# Nanobody swaps against a cyanobacterial BRK domain-containing protein

The target, a BRK domain-containing protein from Cyanophyceae (possibly just one domain of it): MTVVSIGVQGAYTWESYETNLQKLKDWLEQHPEYEVVGPPRRLFYNSPMTPESIKMSEVQIAIALNFPQSPLM

The starting nanobody, 122 residues long: QVQLVESGGGLVQAGASLRLSCAASGSILSSSYQRMGWYRQAPGKQRELVAAITSRGGVTNYADSVKGRFTISRDRAKNMVYLQMNSLKPEDTAVYYCNFREIDTYGFDDSWGQGTQVTVSS

The predicted pose of the binder on its target:
């Protein structure tokens, strides 16, 4: 599975998610050769017990490159 | 949910022009990432991208086989996407499909039209 992603440090807030998702959307706006193939996802790497300032997460969007072998409808 | 209706296909001679239209309707997220495109499928071949355009950036991408002959454009106010096809060749004969893809924080949409036939005779 191919993704475009951005690594995020800090608290797991919706504001952080939306901000970093926007960065990925901005990148995709400049790269129409990629097809988005699913909803955006968040990956959380630390327990709730980890201090918020050092928590690590990731925002991902699954993509495919446009190839001649794209599936039929 | 977005619904797409293609129009403008037909039978033409080689060297002619056609303009395909795709009307999008339904729930469209105003702040989402949106990509619209035209795909085609010829008998015995796999579906292929012809042209794509991003909504906010307006950036285009074309298959090598159509560069310089086809132009994708979008009317954002009318939720229309167009494919101007010039200098048509028999190799362009296919069913042409409009596609709409959209993502935002809350969702993903991947919608296809029913297709419109383009036939180019030699």
């Amino acid at each position: 599975m191919t993704v475009v992603s951005i690594g995020v440090q800090g608290a797991y807030t919706w504001e952080s998610y939306e901000t970093n998702l926007q960065k990925l959307k901005d990148w995709l706006e400049q790269h129409p050769e990629y097809e988005v193939v699913g909803p955006p996802r968040r990956l959380f790497y630390n327990s709730p017990m980890t201090p918020e300032s050092i928590k690590m997460s990731e925002v991902q969007i699954a993509i495919a490159l446009n190839f001649p072998q794209s599936p039929l409808m | 949910q977005v619904q797409l209706v293609e129009s403008g296909g037909g039978l033409v001679q080689a060297g002619a022009s056609l303009r395909l239209s795709c009307a999008a309707s339904g729930s469209i997220l105003s702040s989402s990432y949106q990509r619209m495109g035209w795909y085609r499928q010829a008998p015995g071949k796999q579906r292929e991208l012809v042209a794509a355009i991003t909504s906010r950036g307006g950036v285009t991408n074309y298959a090598d086989s159509v560069k310089g002959r086809f132009t994708i454009s979008r009317d954002r106010a009318k939720n229309m996407v167009y494919l101007q096809m010039n200098s048509l060749k028999p190799e362009d004969t296919a069913v042409y499909y409009c596609n709409f893809r959209e993502i935002d924080t809350y969702g993903f949409d991947d919608s296809w039209g029913q297709g419109t036939q383009v036939t180019v005779s030699s």

The site includes a helical stretch of the target from Trp14 to Gln30, a short strand from Tyr34 to Val36, and the loops on either side of that strand. Numbering is sequential along each chain and follows no antibody scheme. All structures, and all calls on whether binding rises, falls or holds, are computed rather than measured.

Every swap is in the nanobody. Each variant is built on and compared with the template, meaning the best design so far.

## Tyrosine 33 to glutamate, threonine 60 to phenylalanine, phenylalanine 108 to leucine

This variant is expected to be a much weaker binder. It has no reliable pose, so only the old contacts can guide us. Tyr33 in CDR1 lies against target Lys25, Leu28, Glu29 and Val36, while Phe108 in CDR3 covers target Val36 through Pro39. Thr60 in CDR2 is peripheral. Losing two contacting rings, and putting an acid near target Glu29, plausibly explains the drop.

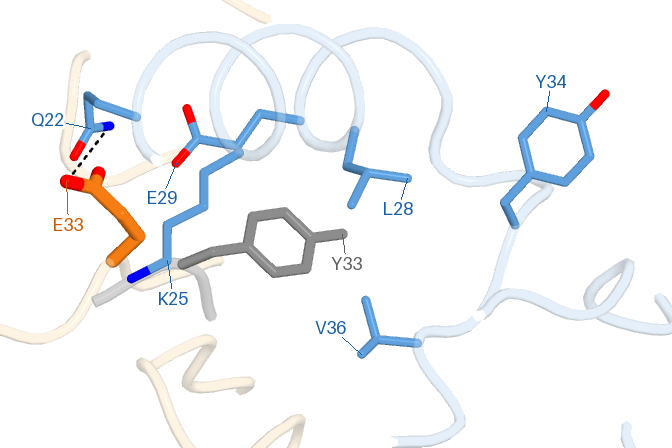
Tyrosine 33 to glutamate near target Lys25, Leu28, Glu29 and Val36, with the old side chain gray, the new one orange and the target blue. Here and below, any dashes link polar atoms that lie close in one sampled model; some don't hold up in repeat predictions, and the text doesn't count them.

## Valine 59 to alanine, threonine 105 to tyrosine

The modelled interaction gets stronger, and this becomes the template. In CDR3, Thr105 touches target Trp14 and Tyr17. The larger tyrosine also reaches target Glu18 and Leu21 and adds a backbone hydrogen bond to Tyr17. In CDR2, Ala59 keeps target Pro32 but lets go of Gln30. Wider coverage of the helix may help, though neither swap is tested alone.

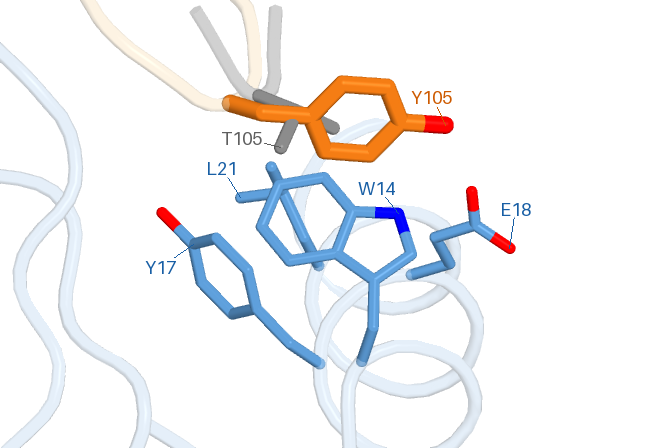
Threonine 105 to tyrosine beside target Trp14, Tyr17, Glu18 and Leu21.

## Arginine 35 to aspartate, phenylalanine 108 to alanine

Predicted binding is far weaker, with no dependable pose. The template's Arg35, in CDR1, forms a salt bridge with target Glu35 and a hydrogen bond with Asn66. Aspartate would probably repel that glutamate, and alanine is too small to cover the target's Val36 to Pro39 stretch.

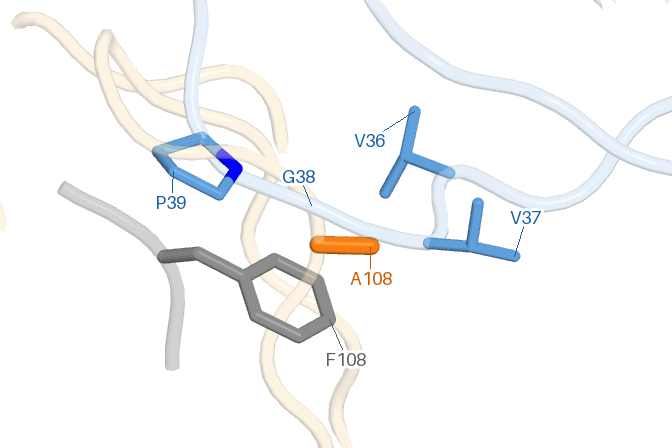
Phenylalanine 108 to alanine, laid onto the template's pose, with target Val36 through Pro39.

## Threonine 60 to valine, arginine 101 to histidine, tyrosine 106 to phenylalanine

Here the modelled interaction gets weaker. Arg101 in CDR3 pairs with target Glu35 and hydrogen bonds to the Val36 backbone. Histidine, shorter and mostly neutral, still hydrogen bonds to target Glu35, but both original links go, as does the salt bridge from nanobody Arg35. Val60 stays peripheral, and Phe106 adds target Tyr17 to its Trp14 contact, so lost charge pairing is the likelier cause.

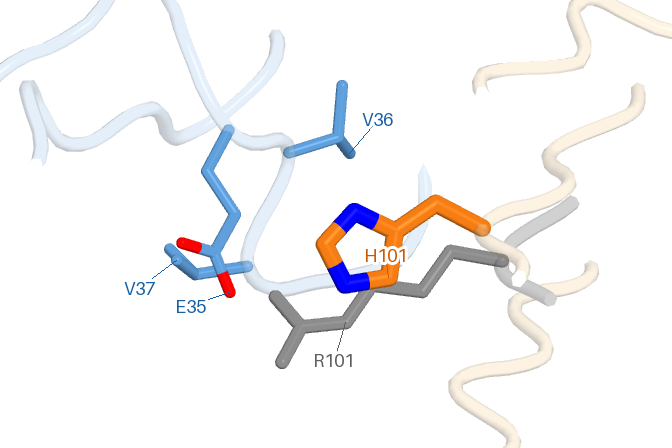
Arginine 101 to histidine near target Glu35, Val36 and Val37.

## Serine 31 to glycine, glutamine 34 to isoleucine, glycine 107 to threonine

A stronger binder is expected, and all three swaps are carried forward. Their own contacts explain little. Gly31 keeps the backbone hydrogen bond to target Lys25, Ile34 only grazes target Glu29, and Thr107 brushes target Pro39 and Pro40 as glycine does. Nanobody Tyr33 and Arg35 gain hydrogen bonds to the target backbone while CDR2 loses some bonds, so CDR1 may sit better.

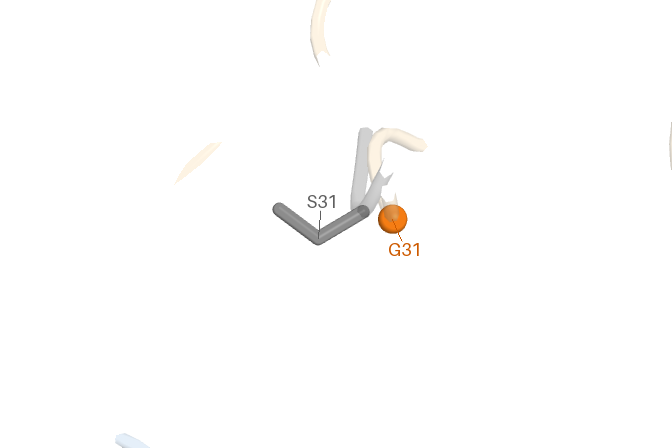
Serine 31 to glycine, with no target residue close enough to draw.

## Tyrosine 106 to arginine, aspartate 110 to tyrosine

This pair is expected to give a weaker binder. Tyr106 rests on target Trp14 and Tyr17, whereas arginine only skims target Trp14, Pro39 and Pro40. Position 110 makes no lasting contact either way. The lost aromatic packing is a possible cause, but an indirect effect on CDR3 is possible too.

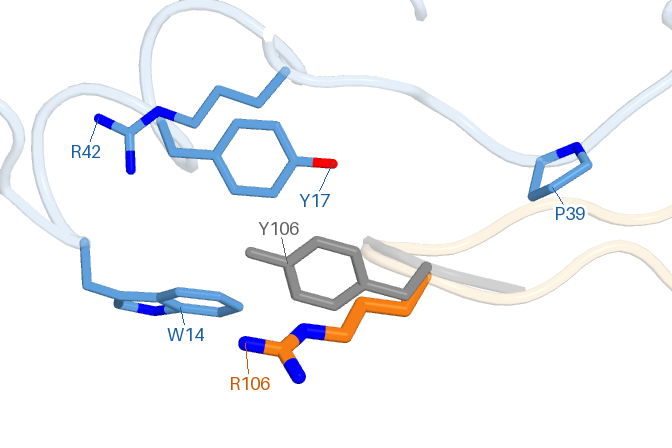
Tyrosine 106 to arginine near target Trp14, Tyr17, Pro39 and Arg42.

## Isoleucine 28 to threonine, glycine 57 to alanine

The modelled interaction is about unchanged, so the template stays. Position 28 in CDR1 remains out of steady contact. Ala57 in CDR2 keeps the backbone hydrogen bond to target Glu29 and adds a methyl against it, with no evident benefit.

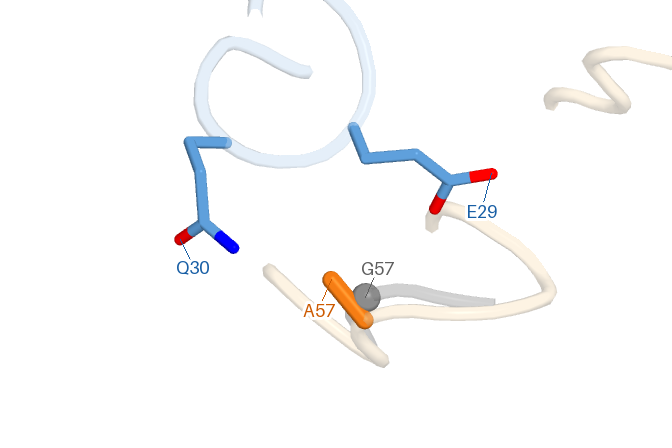
Glycine 57 to alanine beside target Glu29 and Gln30.

## Isoleucine 28 to threonine, glycine 57 to alanine, tyrosine 106 to arginine

Predicted binding again matches the template, which is kept. Thr28 and Ala57 behave as before, and Arg106 gives up target Trp14 and Tyr17. Since Arg106 is the only difference from the previous variant, the ring at 106 looks dispensable in this background. That shifts suspicion for the earlier loss toward Tyr110.

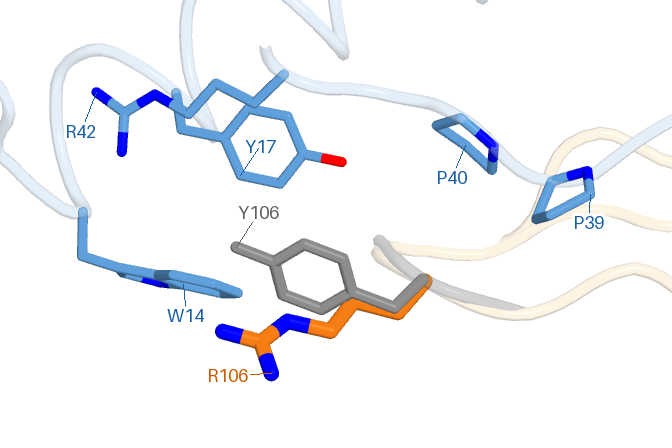
Tyrosine 106 to arginine with target Trp14, Tyr17, Pro39, Pro40 and Arg42.

## Glycine 31 to arginine, phenylalanine 108 to arginine

The modelled interaction gets much weaker, and no trustworthy pose emerges. Arg31 would bring positive charge near target Lys25, and Arg108 would put a charge on a nonpolar patch that suits phenylalanine. Either could be responsible.

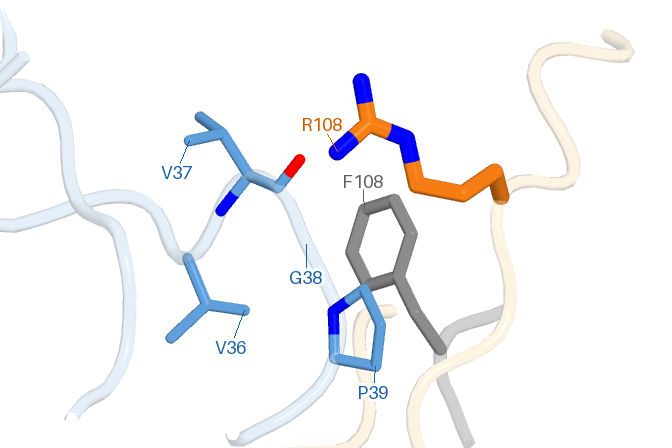
Phenylalanine 108 to arginine, overlaid on the template's pose, with target Val36 through Pro39.

## Isoleucine 103 to tryptophan, aspartate 104 to leucine

These CDR3 swaps are expected to make a far weaker binder, and the pose is uncertain. Ile103 fits among target Val36, Pro40 and Ile61, where tryptophan may be too bulky. Leucine cannot replace the salt bridge from Asp104 to target Lys25.

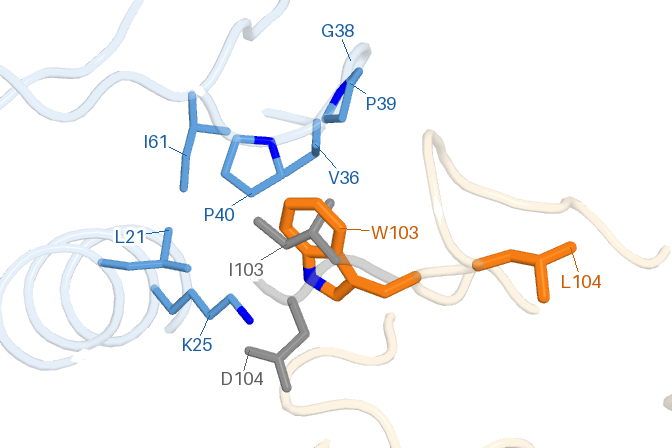
Isoleucine 103 to tryptophan and aspartate 104 to leucine, with target Lys25, Val36, Pro40 and Ile61.

## Tyrosine 33 to alanine, aspartate 104 to glutamate

The result is a weaker modelled interaction. Ala33 loses all the tyrosine's packing and its hydrogen bond to the target Leu28 backbone. Glu104 keeps the negative charge but no longer forms the salt bridge with target Lys25. Side-chain length may matter here, although removing the ring could also disturb the pairing.

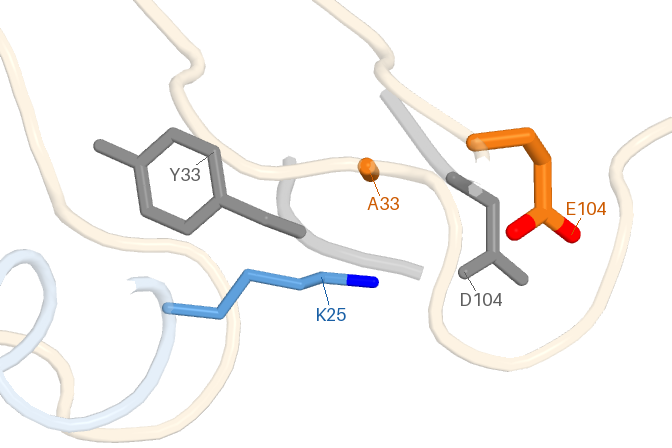
Tyrosine 33 to alanine and aspartate 104 to glutamate near target Lys25, with the old binder laid onto the new pose.

## Glycine 57 to alanine, tyrosine 106 to arginine, aspartate 110 to tyrosine

This combination is expected to be a much weaker binder. Ala57 still meets target Glu29, but Arg106 has no steady contact, and nanobody Tyr33 loses target Lys25 and Leu28. Ala57 and Arg106 are tolerated together alongside Thr28, so Tyr110 is again the suspect, perhaps jointly with Arg106. It has no lasting target contact, so any effect is presumably indirect.

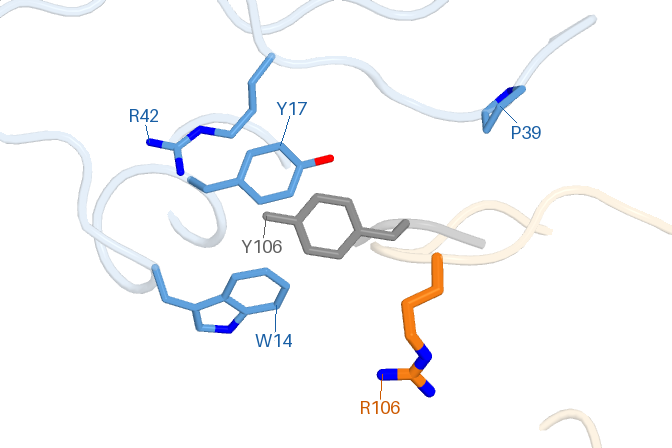
Tyrosine 106 to arginine, shown with target Trp14, Tyr17, Pro39 and Arg42.

## Glycine 57 to alanine, tyrosine 105 to valine

The modelled interaction holds roughly level, and the template stands. Ala57 again touches target Glu29. Val105 loses target Glu18, including a hydrogen bond, but keeps Trp14, Tyr17, Leu21 and the backbone bond to Tyr17. A smaller hydrophobic side chain apparently suffices here.

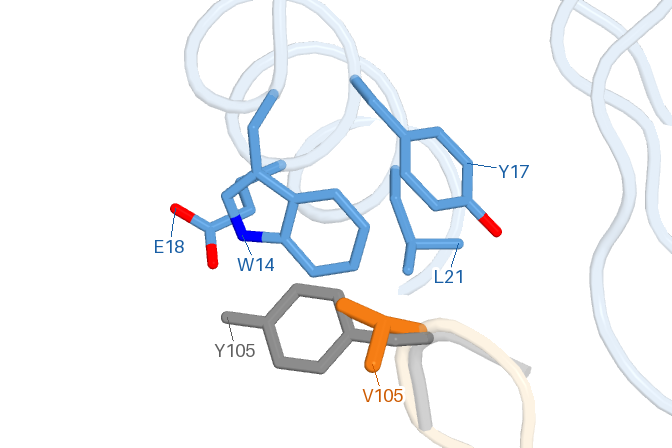
Tyrosine 105 to valine beside target Trp14, Tyr17, Glu18 and Leu21.

## Methionine 36 to tyrosine, glycine 57 to serine

The variant is expected to be a stronger binder and takes over as template. Ser57 keeps glycine's backbone bond and adds hydrogen bonds to both the backbone and side chain of target Glu29, which a methyl cannot offer. Nanobody Asn61 regains a bond to target Asn66, while Tyr33 and Arg35 lose their bonds to the target backbone. Serine is the visible candidate, but Tyr36 in CDR1 could help without touching the target.

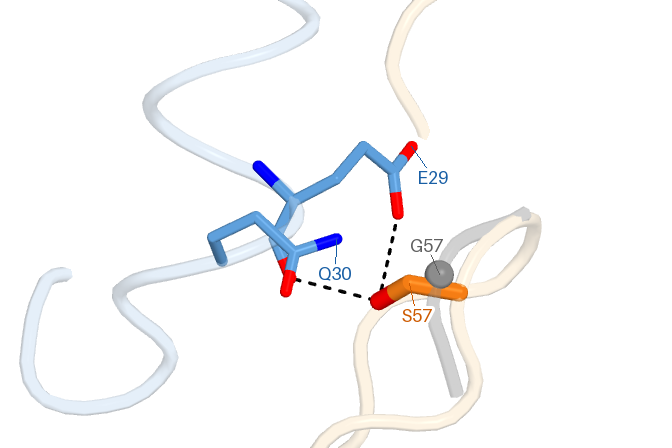
Glycine 57 to serine beside target Glu29 and Gln30.

## Glycine 31 to valine, arginine 35 to tyrosine, tyrosine 105 to methionine

With these swaps the modelled interaction gets weaker. Val31 keeps the backbone bond to target Lys25. Tyr35 still contacts target Glu35 and Asn66 but cannot form the salt bridge. Met105 loses target Leu21 and the hydrogen bond to Glu18, and Ser57 loses a bond to target Glu29. Given the tolerance for Val105, the missing charge at 35 is a reasonable suspect.

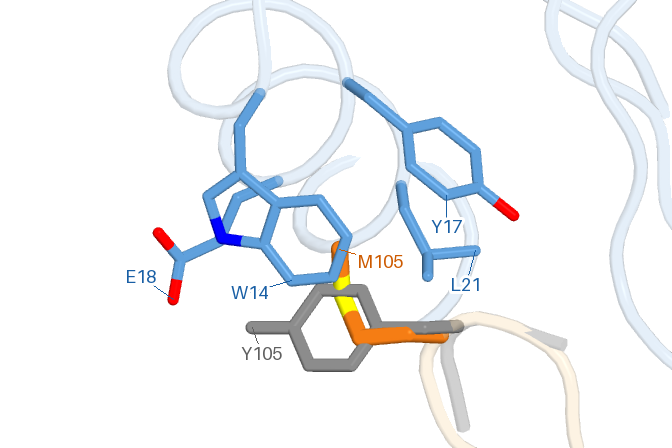
Tyrosine 105 to methionine near target Trp14, Tyr17, Glu18 and Leu21.

## Threonine 54 to isoleucine, phenylalanine 108 to tyrosine

Expected binding is about the same, leaving the template in place. Tyr108 covers the same target residues as phenylalanine, supporting the idea that a ring suits this patch. Ile54 in CDR2 keeps its packing on target Glu29 and Pro32 but drops its hydrogen bonds. Nanobody Arg35 also loses its salt bridge, and the contacts do not explain why these losses cost so little.

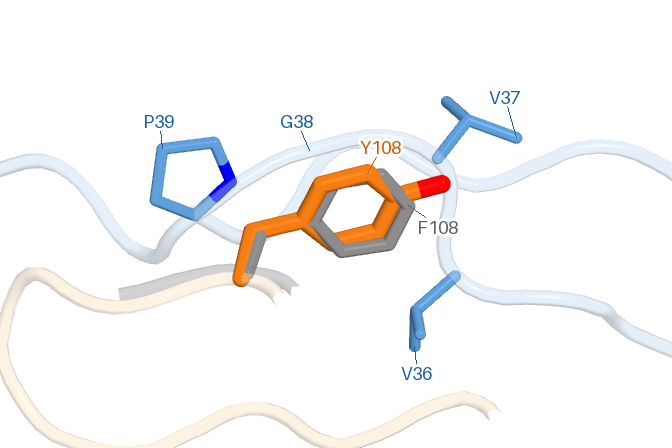
Phenylalanine 108 to tyrosine against target Val36 through Pro39.

## What the predictions favor

The best design carries Gly31, Ile34, Tyr36, Ser57, Ala59, Tyr105 and Thr107. It has a confidently modelled interface and is expected to be a much stronger binder than the start.

Its sequence: QVQLVESGGGLVQAGASLRLSCAASGSILSGSYIRYGWYRQAPGKQRELVAAITSRSGATNYADSVKGRFTISRDRAKNMVYLQMNSLKPEDTAVYYCNFREIDYYTFDDSWGQGTQVTVSS

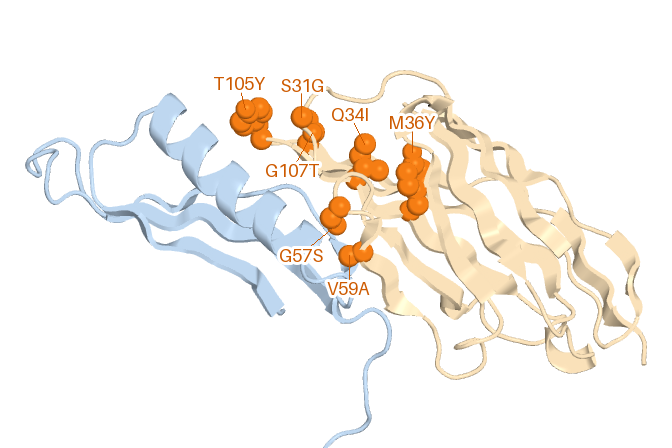
The final complex, with the target pale blue, the nanobody pale orange and side chains that differ from the start as orange spheres.

Because swaps come in groups, these preferences are inferences. For packing, the predictions favor Tyr33 against the target's helix and Val36, a compact hydrophobe at 103, and phenylalanine or tyrosine at 108. Position 105 accepts tyrosine or valine against target Trp14, Tyr17 and Leu21, while 106 is more forgiving.

For polar contacts, they favor Arg35 and Arg101 facing target Glu35, Asp104 facing target Lys25, and a small hydrogen-bonding side chain such as Ser57 at target Glu29.

They argue against losing the ring at 33 or 108, removing or reversing the charges at 35, 101 and 104, adding bulk at 103, and combining Tyr110 with Arg106.